# Fitting a minibinder to an AsnC/Lrp ligand-binding domain

Near the end of the target chain, a leucine sat in a loop where a strand and a helix of the binder met it. The target was a transcription regulator AsnC/Lrp ligand binding domain-containing protein, and its partner was a 93-residue minibinder. All structures and binding effects described here were computed, with none measured at the bench.

Target sequence: MVLQRRRRTLIKVYVLVVAEPGSDKKVAQALREMPEVTNVHEVMGPYDVVVEFQVETMQEVPPILTERIRTVDGIESTTSLVTLPD

Starting binder: SPERYPTYVIEGPDEKDGYIKITLIRLEPLKAILVIEAGGIRLVVEVDKPSPDVSVDEAMEIGFSKFRRAVKDMPEKLSVVERAYRVWKEARQ

Here is the predicted structure of the unmutated complex.
């Protein structure tokens, strides 16, 4: 029997960030410096920043949120979203 | 400076979950995310746009089509998706 690894599917996570007034650029820059983060988008509307990262398991998500992203000065709130598989 | 993209939010009442919120966020010219929030459920799909000029309505239809495929075997989530689609269509009138 030959075990062939299935194509590894990373779990993509989006975090919607509301920044304190005047802090959106500072927050975005701090998030871009994090090695865990694959993309940061500054957006218009009820959210200021959208963060993108990928993990191999869901167990990796809470530490990234609580110990990295939410420690950034100037974040008012976060909403995490795990993408549905294609 | 980074180019900013508009976010579109549609909200409506829902008999089952009280409230449904639908958010379309354009991240890049060809990429958006479509978010449904209902009760404690949050669903998100990536919307890969065929061109940067795709209308909001077309982006929504692409996103809802992806939702339906992703949750076709998940009755509770499919119910959320179909009710959210109705909320969006009714808000358009």
């Amino acid at each position: 029997m030959v075990l062939q690894r299935r194509r590894r599917t990373l779990i993509k996570v989006y975090v919607l960030v509301v920044a304190e007034p005047g802090s959106d650029k500072k927050v975005a820059q701090a998030l871009r410096e994090m090695p865990e983060v694959t993309n940061v988008h500054e957006v218009m509307g009820p959210y200021d920043v959208v963060v993108e990262f990928q993990v191999e398991t869901m167990q990796e998500v809470p530490p990234i949120l609580t110990e990295r992203i939410r420690t950034v000065d100037g974040i008012e709130s976060t909403t995490s979203l795990v993408t549905l598989p294609d | 400076s980074p180019e900013r993209y508009p976010t579109y939010v549609i909200e409506g009442p829902d008999e089952k979950d009280g409230y449904i919120k639908i958010t379309l966020i354009r991240l890049e010219p060809l990429k958006a995310i479509l978010v449904i929030e209902a009760g404690g459920i949050r669903l998100v799909v990536e919307v890969d746009k065929p061109s940067p000029d795709v209308s909001v309505d077309e982006a929504m239809e692409i996103g809802f089509s992806k939702f339906r495929r992703a949750v076709k075997d998940m009755p509770e989530k499919l119910s959320v998706v179909e009710r959210a689609y109705r909320v969006w269509k009714e808000a358009r009138q």

That leucine was the target's L84. The site also included a sheet face bearing Y14 and L81, and a loop running from V43 to Y47. Each mutant was made from the best design so far, called the incumbent, and compared with it.

## The strand and helix around target L84

V44→L was predicted to bind more strongly than the incumbent, then still the starting design. In the binder's fourth strand, valine had rested against target L81 and T83 and shared a backbone hydrogen bond with L84. Leucine kept all of this and also reached target Y14, although binder V35 lost touch with L81. The longer hydrophobic side chain probably filled the space beside the tyrosine ring better. The edit was carried forward.

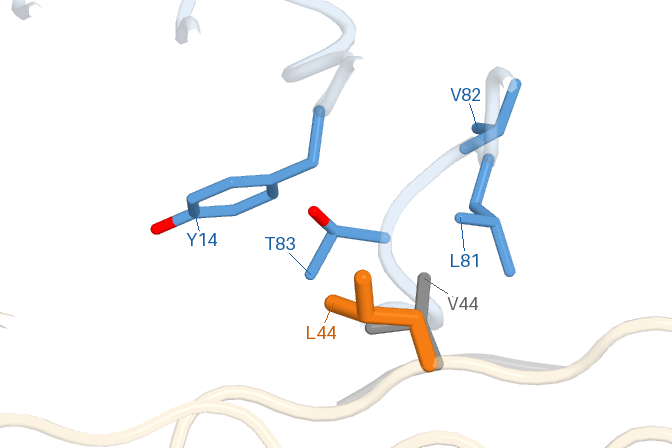
V44→L, with the old side chain in gray, the new one in orange, and target Y14, L81, V82 and T83 in blue. Here and below, any dashes link polar atoms that lie close in one sampled model; a bond that most other predictions lack is treated as absent in the text.

With F67→M, predicted affinity stayed about where it was. Both side chains lay against target L84 from the binder's first helix, suggesting that this contact did not require an aromatic ring. The incumbent was unchanged.

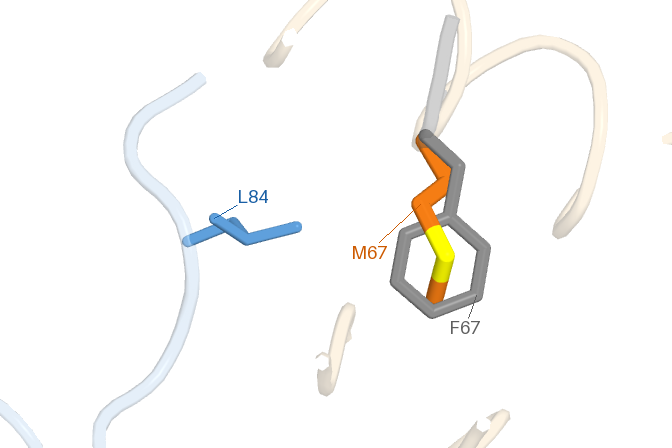
F67→M beside target L84.

## The amino-terminal loop and the sheet face

The mutant R4→K + T23→H + R42→G + F67→M had higher predicted affinity than the incumbent. In the binder's amino-terminal loop, lysine kept arginine's salt bridge to target D24, lost the one to E42, and no longer sat near the positive K25. Histidine gave the second strand a contact with target P46, while G42 in the fourth strand and M67 only grazed the target. Elsewhere, binder V35 met target L16, and binder E37 hydrogen-bonded to target Y47. No single edit could be credited, and all four were carried forward.

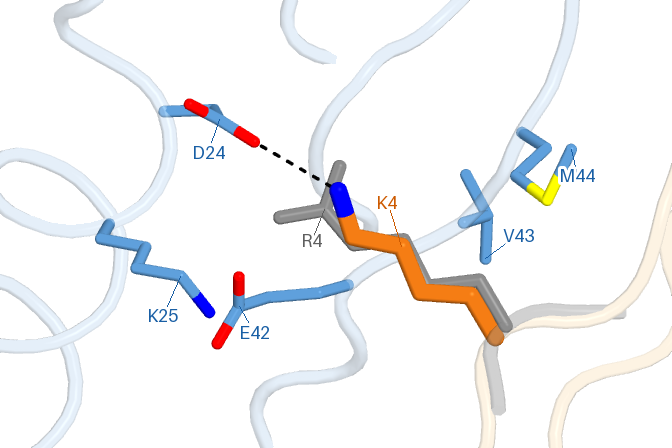
R4→K with target D24, K25, E42, V43 and M44.

E46→N, compared with the incumbent, was predicted to reduce affinity. This fourth-strand glutamate had formed a salt bridge with target K12 and a hydrogen bond with Y14. Asparagine kept the hydrogen bond but lost target K12 and T83, and binder L27 and K31 lost their contacts with Y14. The negative charge seemed worth having even with the target's E52 nearby, and glutamate stayed.

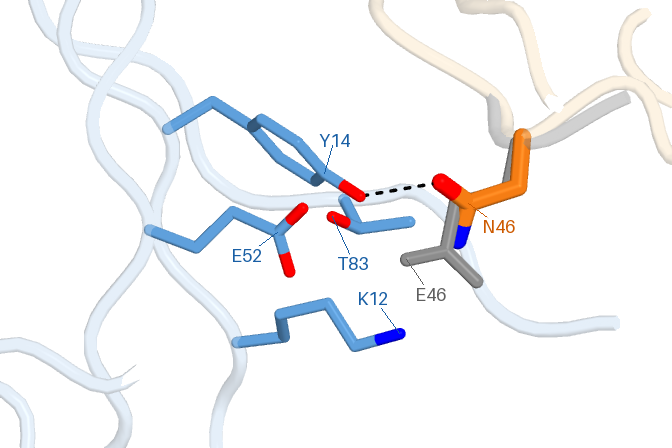
E46→N among target K12, Y14, E52 and T83.

## The binder's helices

R86→E came out roughly equivalent to the incumbent in predicted binding. Neither side chain made lasting contact with the target from the second helix, which probably explained why reversing the charge mattered so little. It was not adopted.

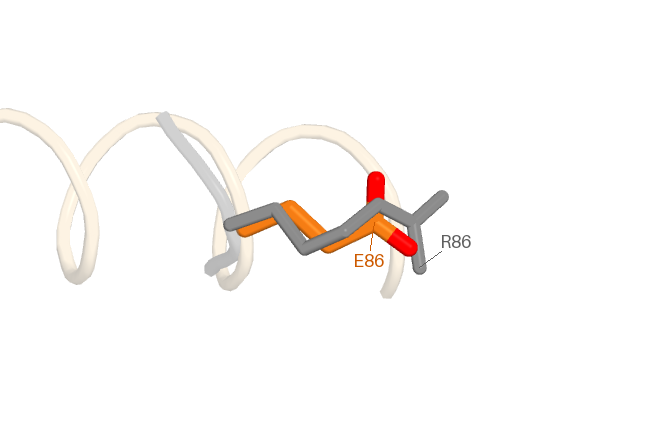
R86→E, with no target residue near enough to draw.

With V71→F, predicted affinity fell sharply. Valine in the first helix had nestled against target L84, whereas phenylalanine found no stable contact. Binder L43 also lost target L84, binder L44 lost T83, and binder I25 lost Y47. The ring was probably too bulky for this spot and disturbed its neighbours, so valine remained.

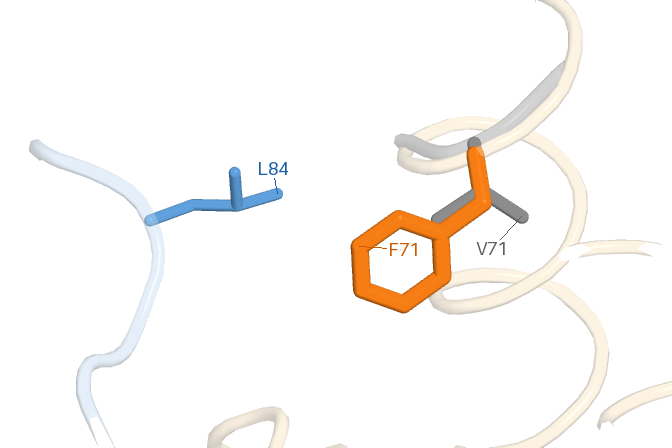
V71→F next to target L84.

## The fourth strand and its neighbours

The mutant Y5→T + E37→D + L44→F + E46→Y had far lower predicted affinity and was dropped. It could not be placed reliably on the target, so its new contacts were unknown. The original residues had reached across the site, from target M44 and Y47 to K12, Y14 and L84. Crowding by two new rings and loss of the charge facing K12 were plausible causes, but neither was isolated.

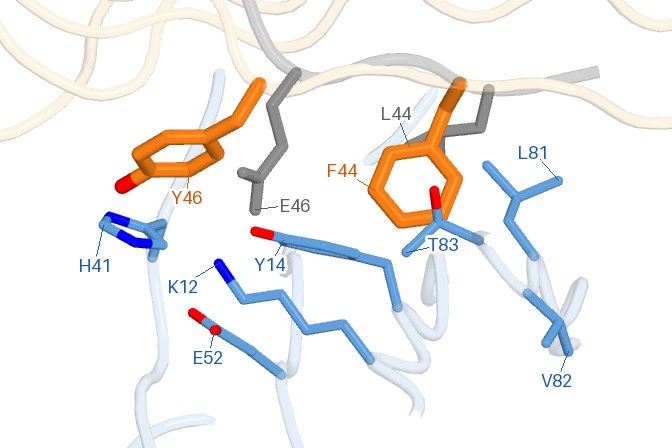
L44→F + E46→Y with target residues including K12, Y14, L81 and T83.

V45→W, compared with the incumbent, was predicted to reduce affinity greatly. Valine in the fourth strand had touched target L84, and the tryptophan mutant yielded no trustworthy bound arrangement. As at binder position 71, there may simply have been no room for a large ring. The edit was discarded.

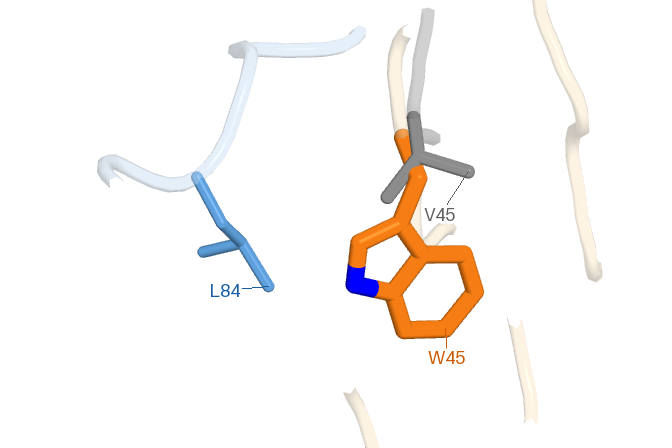
V45→W alongside target L84.

T7→S + H23→T + E28→S + V45→S was predicted to bind much more weakly than the incumbent. In the binder's loop, S7 still hydrogen-bonded to target M44 but lost the backbone-to-backbone pairing and the contact with P46. Binder T23 still touched P46, while S28 let go of target H41. Binder S45 and V71 both lost target L84. Trimming several side chains probably removed more packing than new contacts from binder K21, V35 and M67 could replace. None of these edits was kept.

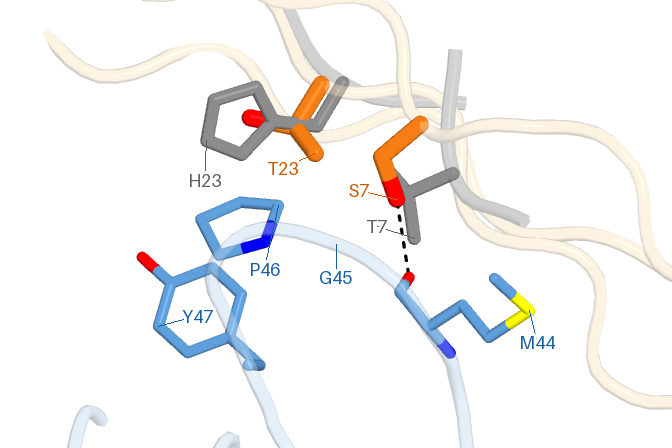
T7→S + H23→T at the target loop of M44, G45, P46 and Y47.

With H23→M + L27→F + E46→K + K66→M, predicted affinity dropped steeply. Binder M23 lay against target Y47 in place of P46, and F27 kept leucine's packing but lost its backbone hydrogen bond to target H41. The salt bridges from binder position 46 to target K12 and from position 66 to target D86 both vanished. Losing those charge pairs was a likely cause, though the four effects could not be separated. The incumbent stood.

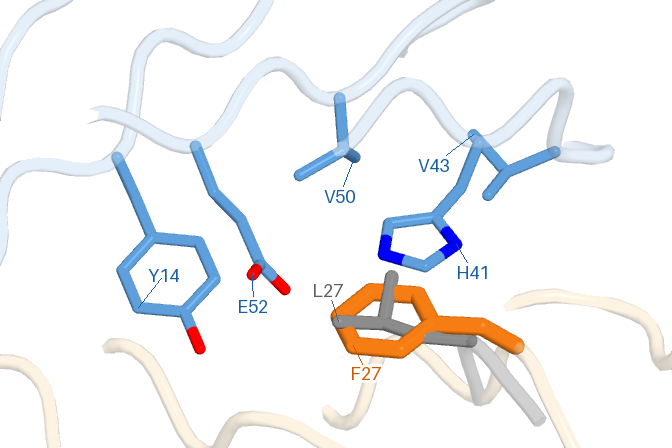
L27→F facing target Y14, H41, V43, V50 and E52.

## The rim and the amino-terminal loop

The mutant R26→F + K49→L + K77→D + S79→A had predicted affinity similar to the incumbent's. Binder position 26, in the second strand, only brushed target V43 before and after. The others, in a loop and the second helix, had no lasting target contact, so the interface probably felt little of the change. The set was left behind.

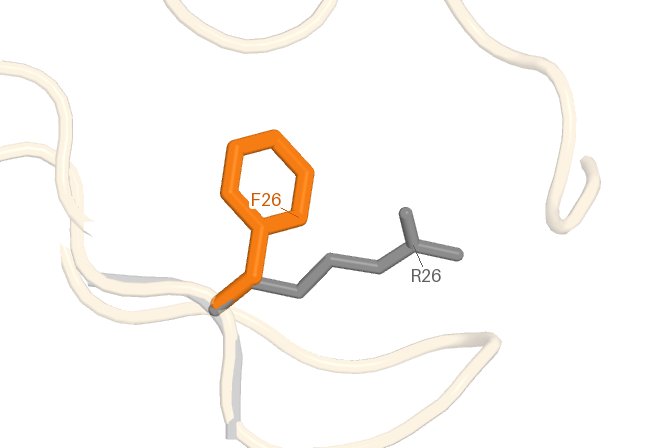
R26→F, with no target residue within drawing range.

K4→D, compared with the incumbent, was predicted to lower affinity. Lysine had paired with target D24 and leaned on E42 and M44. Aspartate held none of these, and binder Y5 lost its backbone hydrogen bond to M44. An acidic side chain was presumably repelled by this acidic patch. Lysine was retained.

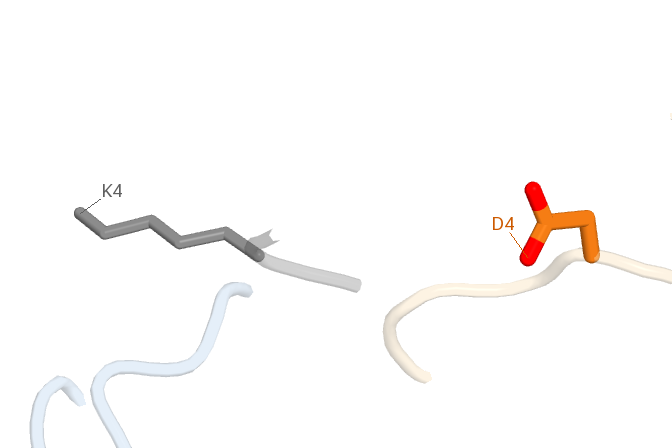
K4→D, with the old binder laid onto the new pose and no target residue close enough to draw.

I20→V was about level with the incumbent in predicted binding. Neither residue steadily touched the target from the second strand. Binder A70 gained a contact with target P85, and binder E37 lost its hydrogen bond to target Y47, with little apparent net effect. Isoleucine stayed.

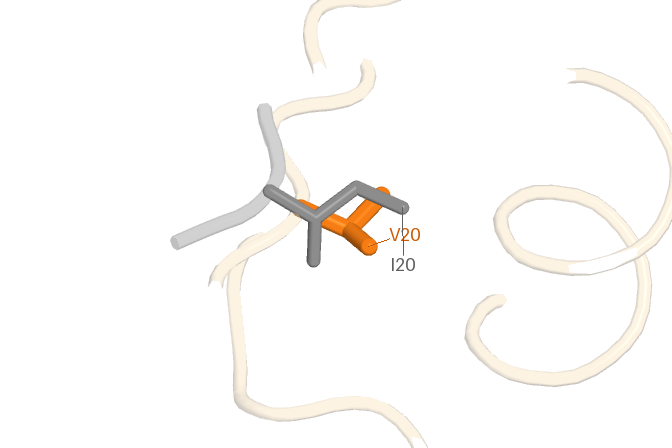
I20→V, with no target residue near enough to appear.

With P6→I, predicted affinity fell. The binder's proline had only skimmed target M44, but without it K4 lost its salt bridge to target D24, and binder Y5 traded its backbone hydrogen bond for packing along target M44 to P46. Proline restricts backbone motion, so it may have held its loop neighbours in position. The edit was rejected.

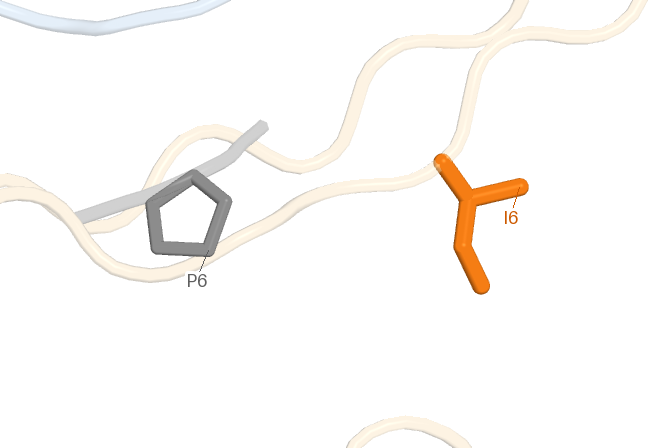
P6→I, with the old binder superimposed on the new pose and no target residue in drawing range.

## The patch around target L81

The mutant E37→L had higher predicted affinity than the incumbent. Glutamate in the third strand had hydrogen-bonded to target Y47. Leucine instead settled against target L81, while binder H23 took over hydrogen bonding to Y47. The likely benefit was added hydrophobic packing that still left the tyrosine a polar partner. The edit was carried forward.

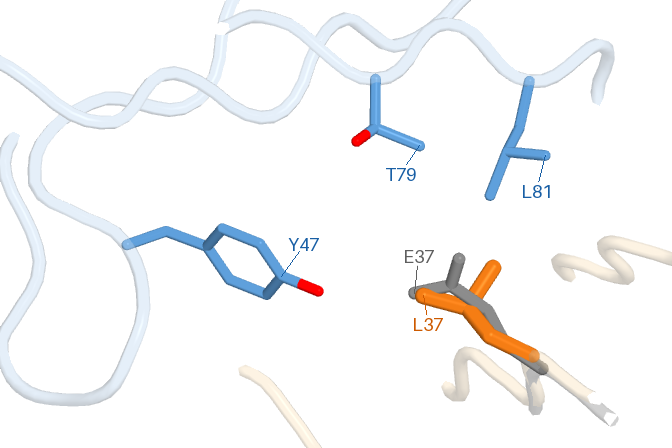
E37→L with target Y47, T79 and L81.

L44→I, compared with the incumbent, was predicted to roughly preserve affinity. Isoleucine kept target Y14, L81 and the backbone bond to L84, although both it and binder E46 lost target T83. Together with the earlier valine result, this suggested that reaching Y14 mattered more than touching T83. Leucine remained.

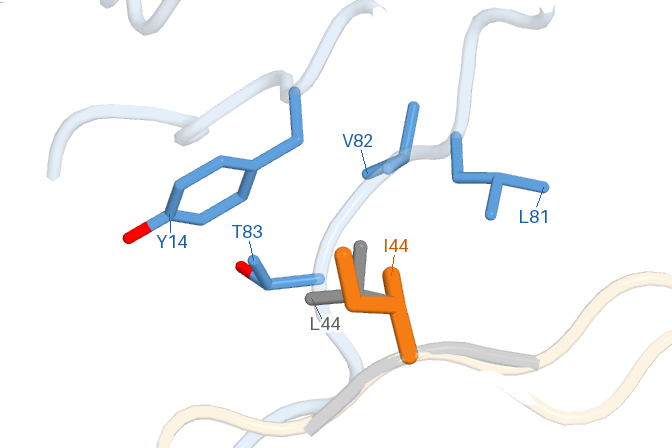
L44→I with target Y14, L81, V82 and T83.

## The whole interface

The best design carried R4→K + T23→H + E37→L + R42→G + V44→L + F67→M. It had a confidently modelled interface and was predicted to bind far better than the starting binder.

Final binder: SPEKYPTYVIEGPDEKDGYIKIHLIRLEPLKAILVILAGGIGLLVEVDKPSPDVSVDEAMEIGFSKMRRAVKDMPEKLSVVERAYRVWKEARQ

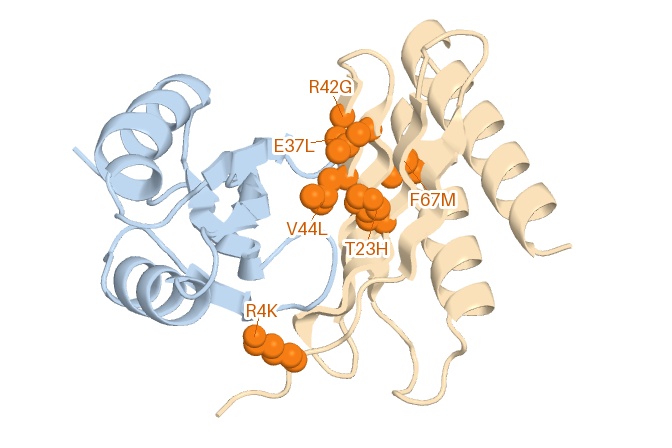
The final complex, with the target in pale blue, the binder in pale orange, and side chains that differ from the start as orange spheres.

The predictions favored a hydrophobic centre with matched charges at its edges. Binder position 44 did best as leucine or isoleucine, reaching target Y14 while its backbone paired with L84, and position 37 did best as leucine against target L81. Around target L84, compact valines were favored at binder positions 45 and 71, where large aromatic rings were the clearest thing to avoid.

At the edges, the predictions favored a positive side chain at binder position 4 for target D24 and glutamate at 46 for target K12, and they argued against reversing the first charge or removing the second. Proline was preferred at binder position 6, in the loop running along target M44. Binder T7, H23, L27 and K66 also held contacts in the best design, but they were changed only alongside other edits, so their individual worth remained uncertain.